The binder covered a largely hydrophobic surface, edged with charged residues, formed by a helix and neighboring loops of a response regulator transcription factor from Foetidibacter luteolus.

Target sequence: MKHIVIIEDDAFILDTMSILLESEGYKVTGYSNGSVILDNELEMPDLLIVDRQLPGIDGITLCRKFKSEPLTKNIPVILMSASSDIEQLAQDALADGSLEKPFKADNLFNMLASLLKSS

The starting design, a 70-residue minibinder, met this surface with two helices.

Starting sequence: SEAEEALRKRKEKIYKLFNDAARRKEKTKEAYENKLATSEKERKKLKARIEYFEGILELGQKAIDVLEAQ

The two are predicted to dock like this:
């Protein structure tokens, strides 16, 4: 069972994504802020989904931290945002994918399957 | 059972969050209607927010459907 971590401060989006991904057979752990990454307390997921706009920190910064460290650099990262420029920003931060909110559930599922298949 | 109670609580939570998002959409729609006679630029920004919430609510409805199928 693949383990997905989601960092998203909007409770509706977080619970919605958790329910949908669990129905697809994933184990999901949700956080409402990035402190788990900043404090190095994150249990190692198979994939990280992080919203760009988090209280107190830019999700791009969290992505760069994840990609800079040996234990986490090979874990796929998807960046989310309501902004249409998230695809370019994700590429610049070395994220493995991006999702512009609102997205279709199938697009989320297809991106996850693709990124987890190459592991 | 514990499983039945956990599912009931999860349904209650997602319904509350869904209704909160729906209420936010309706408030934005009212603001949009109040701006119809003012400026096209402001109206376009509010219309984009309405479309955002409609998409998020569509995702939320799928999650509700998943839980109700259990």
């Amino acid at each position: 069972m693949k383990h997905i971590v989601i960092i998203e401060d909007d409770a509706f989006i977080l619970d919605t994504m958790s329910i949908l991904l669990e129905s697809e057979g994933y184990k999901v752990t949700g956080y409402s802020n990035g402190s788990v990454i900043l404090d190095n307390e994150l249990e190692m997921p198979d994939l990280l989904i992080v919203d760009r706009q988090l209280p107190g920190i830019d999700g791009i910064t969290l992505c760069r931290k994840f990609k800079s460290e040996p234990l986490t650099k090979n874990i796929p990262v998807i960046l989310m945002s309501a902004s249409s420029d998230i695809e370019q920003l994700a590429q610049d931060a070395l994220a493995d994918g991006s999702l512009e909110k609102p997205f279709k559930a199938d697009n989320l599922f297809n991106m996850l399957a693709s990124l987890l298949k190459s592991s | 059972s514990e499983a039945e109670e956990a599912l009931r609580k999860r349904k209650e939570k997602i319904y509350k969050l869904f209704n909160d998002a729906a209420r936010r959409k309706e408030k934005t729609k009212e603001a949009y209607e109040n701006k119809l006679a003012t400026s096209e630029k402001e109206r376009k920004k509010l219309k984009a927010r309405i479309e955002y919430f409609e998409g998020i609510l569509e995702l939320g409805q799928k999650a509700i459907d998943v839980l109700e199928a259990q």

All structures and effects on binding reported here came from computation rather than experiment. Each candidate carried mutations in the binder and was compared with its parent, the best design so far, called the incumbent.

## Candidate 1

The first candidate had leucine in place of Ala63, which sat on helix 2 against target Thr16, Ile19 and Leu20. It ranked lower and was dropped. No reliable bound structure emerged, but leucine may have been too large for this close approach.

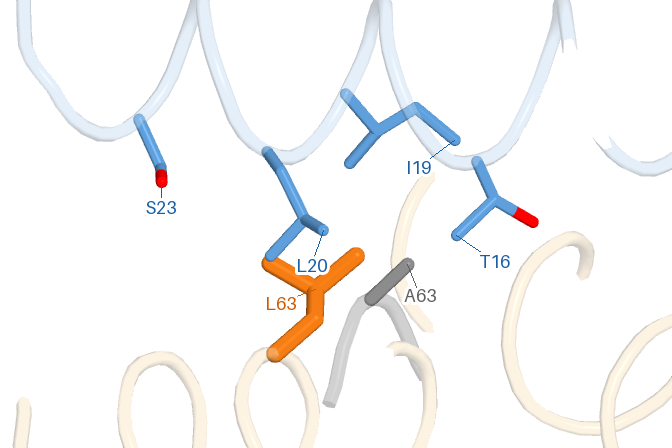
Leucine (orange) in place of Ala63 (gray), with target Thr16, Ile19, Leu20 and Ser23 in blue. In every panel, a dashed line is a polar contact in that particular model; the text follows the consensus of the predictions, so the two can differ.

## Candidate 2

Helix 1 received valine in place of Leu17, which touched target Ala11, Phe12 and Asp15, and lysine in place of Arg24, which formed a salt bridge with target Asp10. Predicted affinity fell, and the incumbent stayed. The binding geometry was uncertain, and the mutations' effects could not be separated.

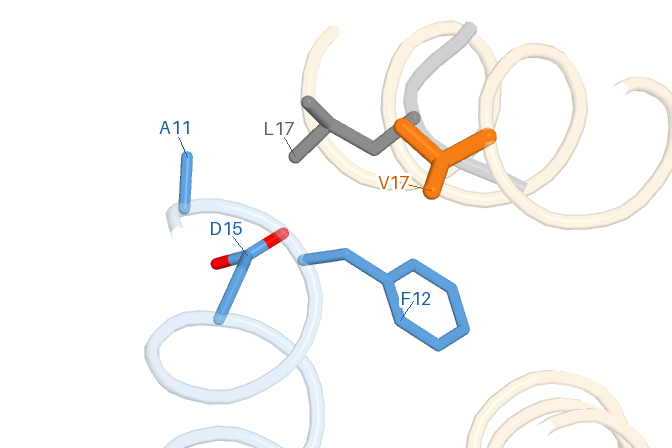
Valine in place of Leu17, beside target Ala11, Phe12 and Asp15.

## Candidate 3

Methionine was tried in place of Arg10, the helix 1 salt-bridge partner of target Glu22. The mutation was predicted to be damaging and was discarded. Although the complex could not be modelled confidently, loss of the charge pair was a plausible cause.

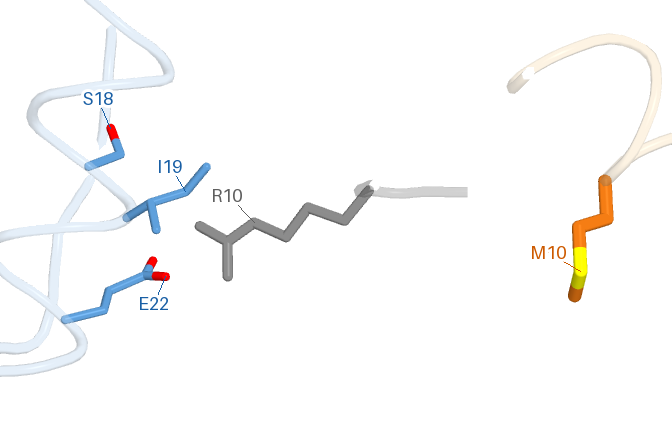
Methionine in place of Arg10, overlaid on the earlier pose near target Ser18, Ile19 and Glu22.

## Candidate 4

On helix 2, tyrosine went in place of Leu59, which rested against target Phe103 and Ala105. This candidate was expected to be a weaker binder and was not kept. Its placement was unresolved; a rigid ring may have fitted poorly where leucine lay.

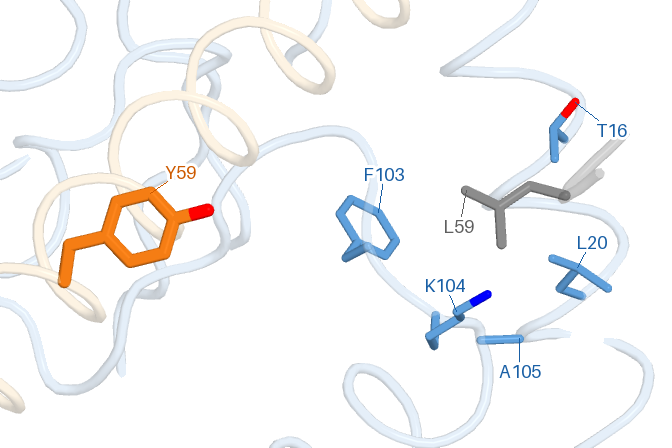
Tyrosine in place of Leu59, overlaid on the earlier pose near target Phe103 and Ala105.

## Candidate 5

Valine in place of Phe18 (helix 1) was combined with phenylalanine in place of Ile56 (helix 2). Both original residues contacted target Phe12, and Ile56 also met target Ile13 and Pro102. The pair ranked lower and was set aside. No dependable pose was obtained, but redistributing bulk around Phe12 may have spoiled the fit.

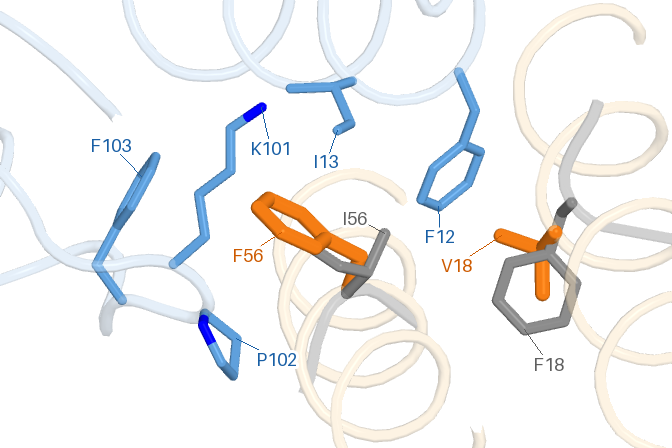
Phenylalanine in place of Ile56 and valine in place of Phe18, near target Phe12, Ile13 and Pro102.

## Candidate 6

This candidate had tryptophan in place of Phe18, a neighbor of target Phe12, and phenylalanine in place of Tyr52, which reached from helix 2 to target Ala82, Lys101 and Pro102. It was predicted to bind better and became the incumbent. Trp18 still met Phe12, while Phe52 kept Ala82 and Lys101 but not Pro102. A broader ring at 18 or removal of the hydroxyl at 52 could have helped; neither was tested alone.

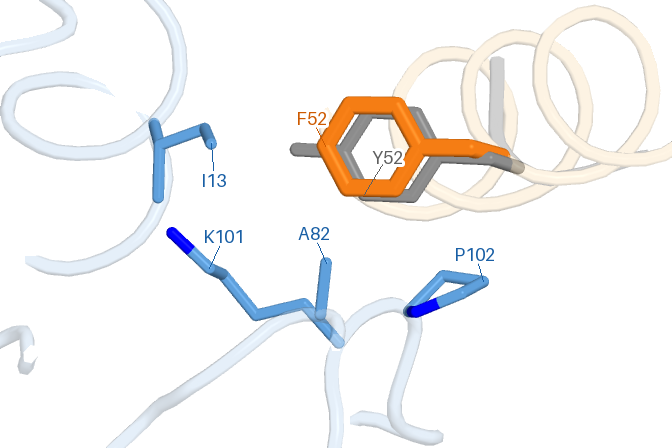
Phenylalanine in place of Tyr52, with target Ala82, Lys101 and Pro102.

## Candidate 7

Helix 2 took glutamate in place of Phe52, which lay against target Ala82 and Lys101, and methionine in place of Leu57, which touched target Phe12. Predicted affinity fell sharply, and neither was retained. With no trustworthy structure, lost hydrophobic packing at either site was only a possible explanation.

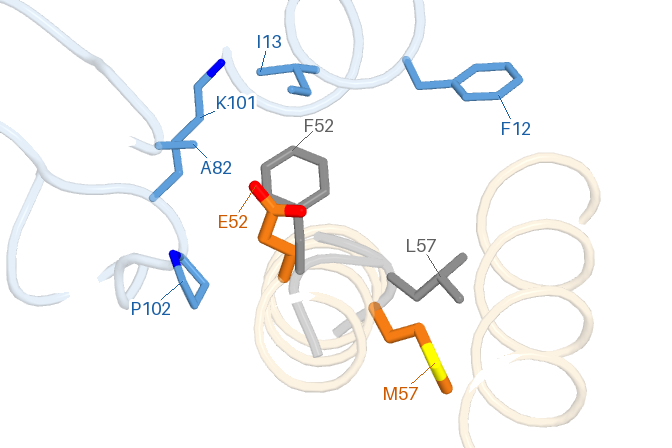
Glutamate in place of Phe52 and methionine in place of Leu57, near target Phe12, Ala82 and Lys101.

## Candidate 8

Aspartate was introduced in place of Ala21, a helix 1 contact of target Phe12. The candidate ranked far lower and was rejected. It could not be positioned reliably, perhaps because a carboxylate is costly to bury against an aromatic ring.

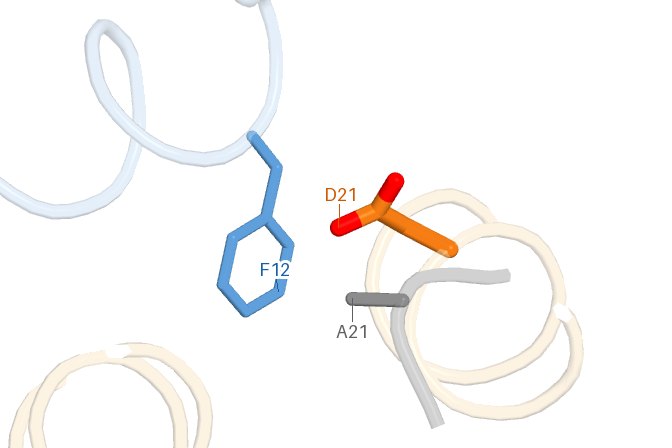
Aspartate in place of Ala21, beside target Phe12.

## Candidate 9

Tyrosine stood in place of Leu17, which adjoined target Ala11, Phe12 and Asp15. The mutation was predicted to be tolerated, with no clear gain, so the incumbent remained. Tyr17 kept the same partners, suggesting room for a ring. Elsewhere, binder Phe52 gained contact with target Pro102, while binder Lys13 lost its packing against target Asp15.

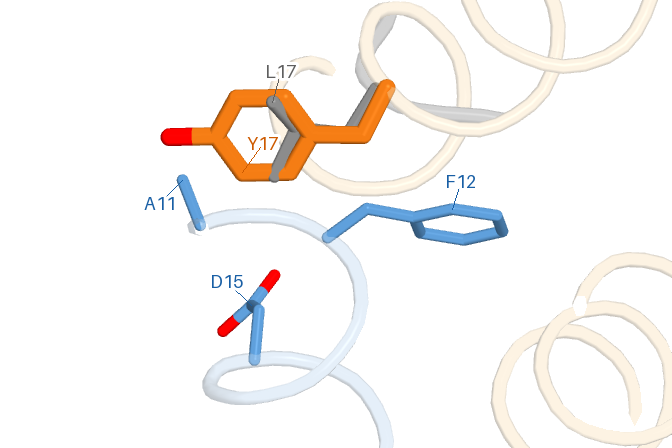
Tyrosine in place of Leu17, with target Ala11, Phe12 and Asp15.

## Candidate 10

Lysine in place of Arg24 was next tried alone; in the incumbent, the arginine only grazed target Asp10. Predicted affinity rose, and the mutation was carried forward. Lys24 made no lasting target contact, so contacts did not explain the gain. The result suggested that valine was the liability in candidate 2, although the backgrounds differed.

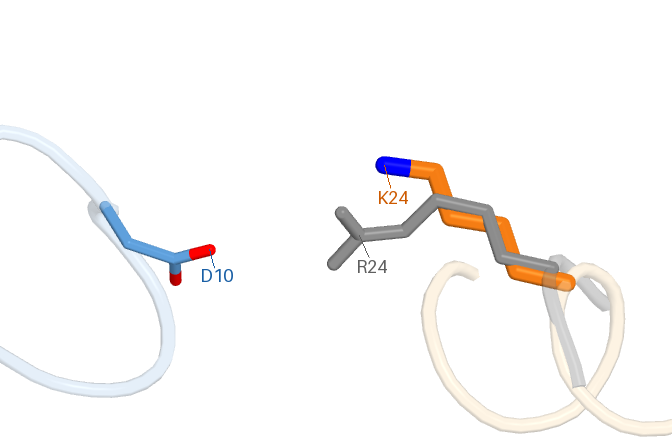
Lysine in place of Arg24, near target Asp10.

## Candidate 11

Phenylalanine went in place of Leu59, which by then nestled among target Thr16, Leu20, Phe103 and Ala105. The candidate was predicted to bind much worse, and leucine stayed. As with tyrosine, no clear binding mode emerged, consistent with a pocket unsuited to aromatic rings.

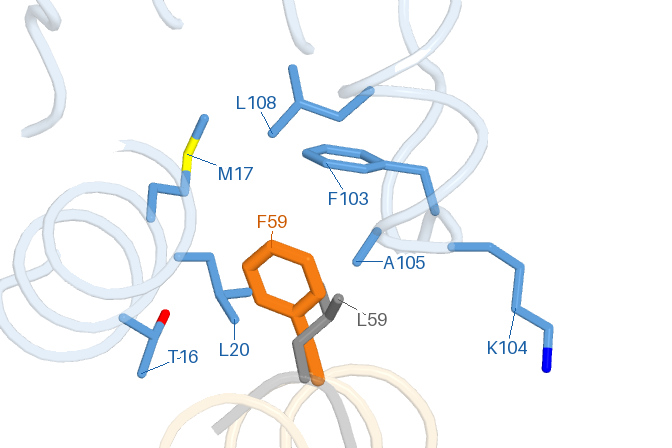
Phenylalanine in place of Leu59, among target Thr16, Leu20, Phe103 and Ala105.

## Candidate 12

This candidate carried asparagine in place of Arg10, still paired with target Glu22. It ranked far lower and was abandoned. Its pose was uncertain, but asparagine and methionine both lacked arginine's charge, which pointed to a role for the salt bridge.

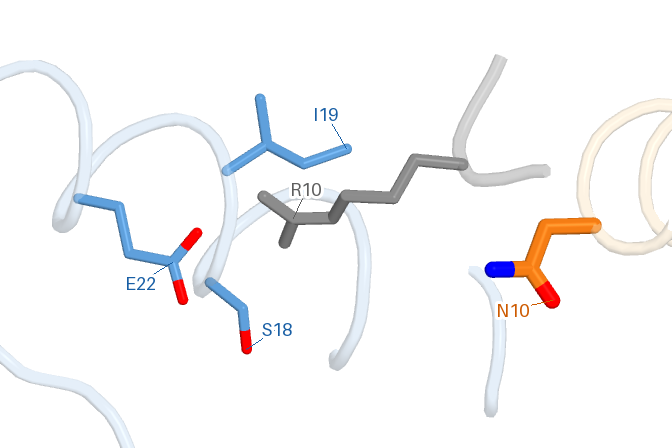
Asparagine in place of Arg10, overlaid on the earlier pose near target Ser18, Ile19 and Glu22.

## Candidate 13

Helix 1 received arginine in place of Lys13, which was salt-bridged to target Asp15, and leucine in place of Ile14, which touched target Phe12, Asp15 and Ile19. Predicted affinity rose markedly, and both were adopted. Arg13 preserved the packing and salt bridge with Asp15, while Leu14 contacted only Phe12 and Ile19. Better charge pairing or a neater hydrophobic fit might have been responsible, but neither mutation could be credited separately.

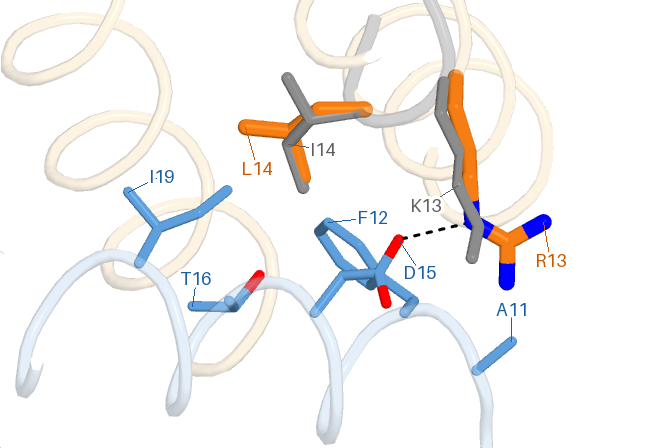
Leucine in place of Ile14 and arginine in place of Lys13, with target Phe12, Asp15 and Ile19.

## Candidate 14

Aspartate in place of Ala21, still adjacent to target Phe12, was tried on the new incumbent. It was again predicted to be severely damaging and was discarded. The complex was once more poorly defined, supporting the inference that charge was unwelcome here.

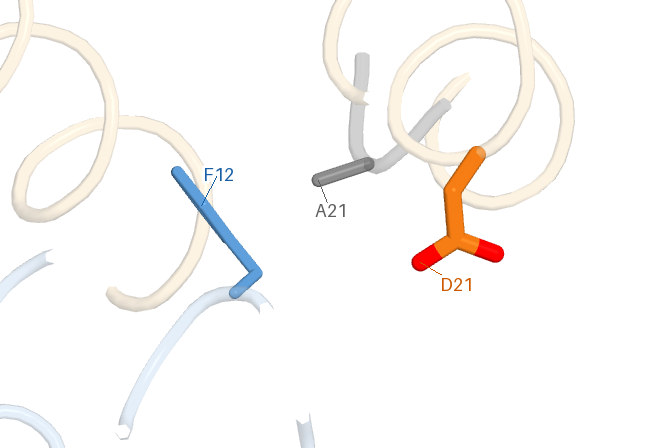
Aspartate in place of Ala21, overlaid on the earlier pose beside target Phe12.

## Candidate 15

Glutamate was put in place of Leu59, which contacted target Thr16, Leu20, Phe103 and Ala105. The result was expected to be a much weaker binder, leaving the incumbent unchanged. No convincing pose was found; this mostly nonpolar pocket probably offered little compensation for burying a charge.

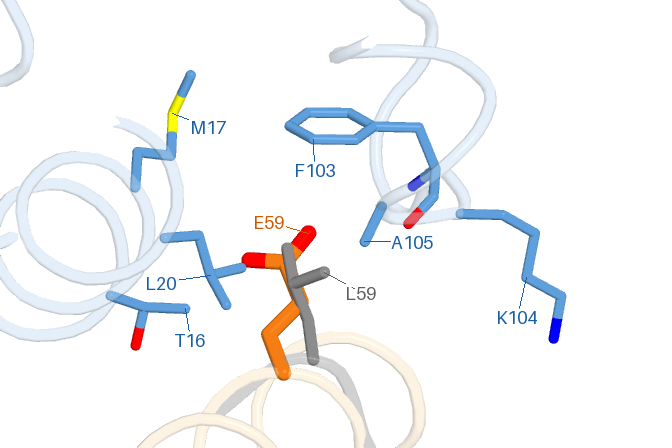
Glutamate in place of Leu59, overlaid on the earlier pose among target Thr16, Leu20, Phe103 and Ala105.

## Candidate 16

A binder loop took glycine in place of Leu36, which had no consistent contact with the target. The candidate ranked higher and became the incumbent. Gly36 did not engage the target either, so the interface offered no explanation, though glycine may have eased the turn between helices.

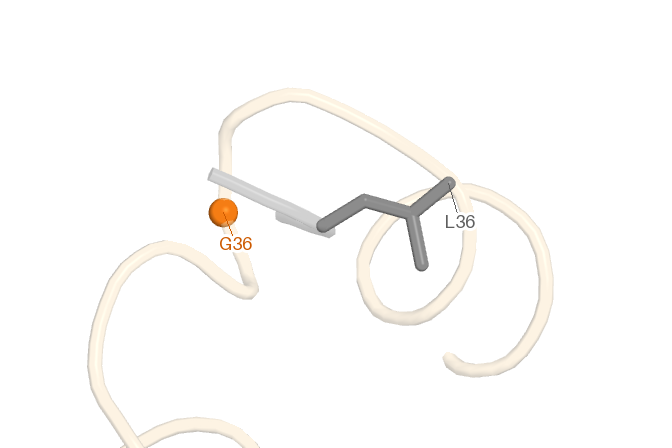
Glycine in place of Leu36, with the old binder overlaid on the new pose and no target residue nearby.

## Candidate 17

Isoleucine in place of Trp18, which leaned on target Phe12, accompanied histidine in place of Phe52, which met target Ala82 and Lys101. Predicted affinity fell steeply, and both were dropped. Ile18 still touched Phe12, but His52 had no stable target partner, and binder Leu14 lost target Ile19. Reduced hydrophobic coverage from either mutation was a likely cause.

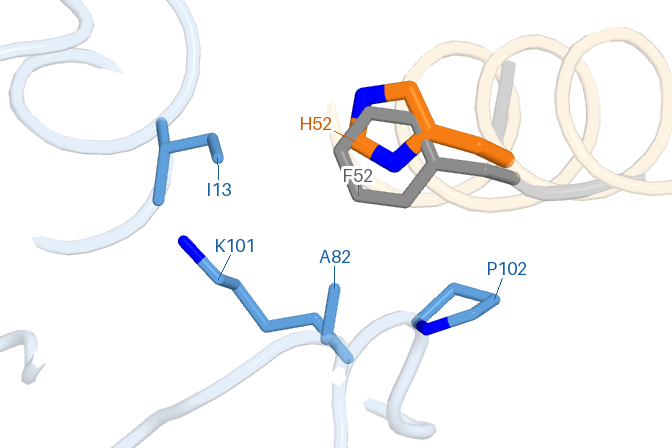
Histidine in place of Phe52, near target Ala82, Lys101 and Pro102.

## Candidate 18

Helix 2 carried methionine in place of Glu51, which just brushed target Pro102, and leucine in place of Val66, which touched target Ile19 and Ser23. The candidate ranked about level and was not adopted. Met51 remained marginal, while Leu66 added target Leu20. Losses elsewhere may have offset this: binder Leu14 left target Ile19, and binder Leu59 left target Thr16 and Leu20.

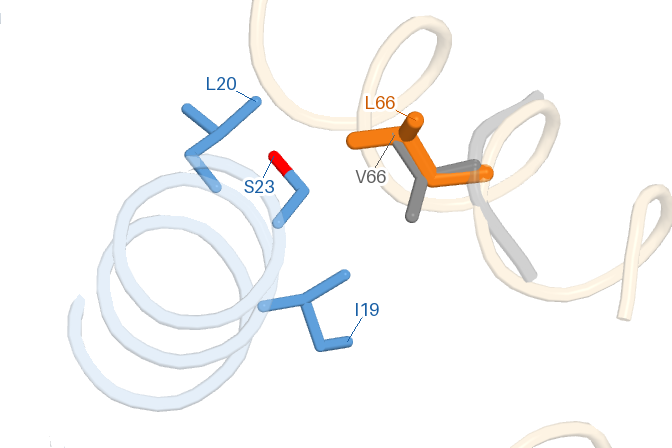
Leucine in place of Val66, with target Ile19, Leu20 and Ser23.

## Candidate 19

Isoleucine was tried in place of Val66, beside target Ile19 and Ser23. Predicted affinity was essentially unchanged, and valine stayed. Ile66 kept those partners and reached target Leu20, but binder Ala63 lost Leu20, suggesting that packing had merely shifted.

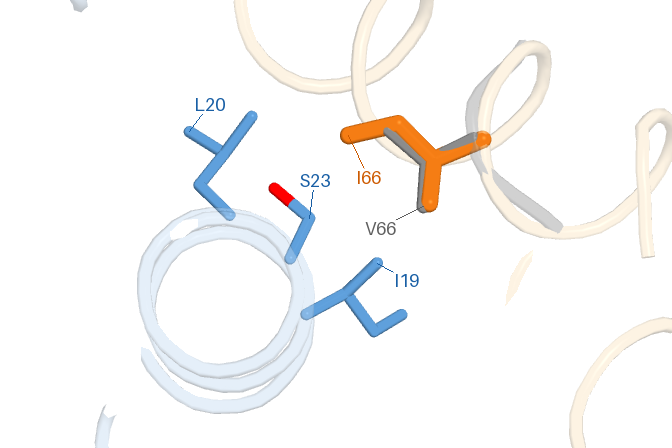
Isoleucine in place of Val66, with target Ile19, Leu20 and Ser23.

## Final design

Candidate 16 was the best overall, ranking far higher than the start, with a confidently modelled interface. Its accumulated mutations gave it Arg13, Leu14, Trp18, Lys24, Gly36 and Phe52.

Final sequence: SEAEEALRKRKERLYKLWNDAARKKEKTKEAYENKGATSEKERKKLKARIEFFEGILELGQKAIDVLEAQ

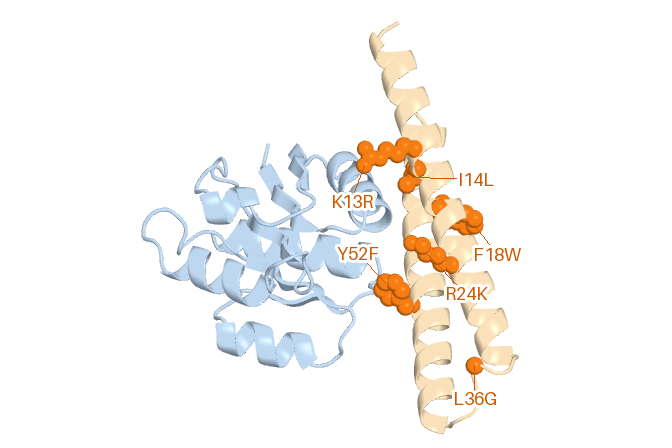
The final complex, with the target pale blue, the binder pale orange and side chains differing from the start as orange spheres.

The predictions favored a hydrophobic enclosure of target Phe12, built from binder Leu14, Leu17, Trp18, Ala21, Ile56 and Leu57, with binder Phe52 covering target Ala82 and Lys101. Further along helix 2, they favored leucine at 59, a small alanine at 63, and aliphatic residues at 66 and 67 over target Ile19. Salt bridges bordered this core, joining binder Arg10, Arg13 and Glu58 to target Glu22, Asp15 and Lys104, respectively. Binder Lys24 and Gly36 were favored without steady contacts, and positions 17 and 66 tolerated somewhat larger residues.

The predictions argued against neutral residues at binder position 10, aspartate at 21, aromatic or acidic residues at 59, and added bulk at 63. On the weaker evidence of paired mutations, they also disfavored smaller aliphatic residues at 18 and polar ones at 52.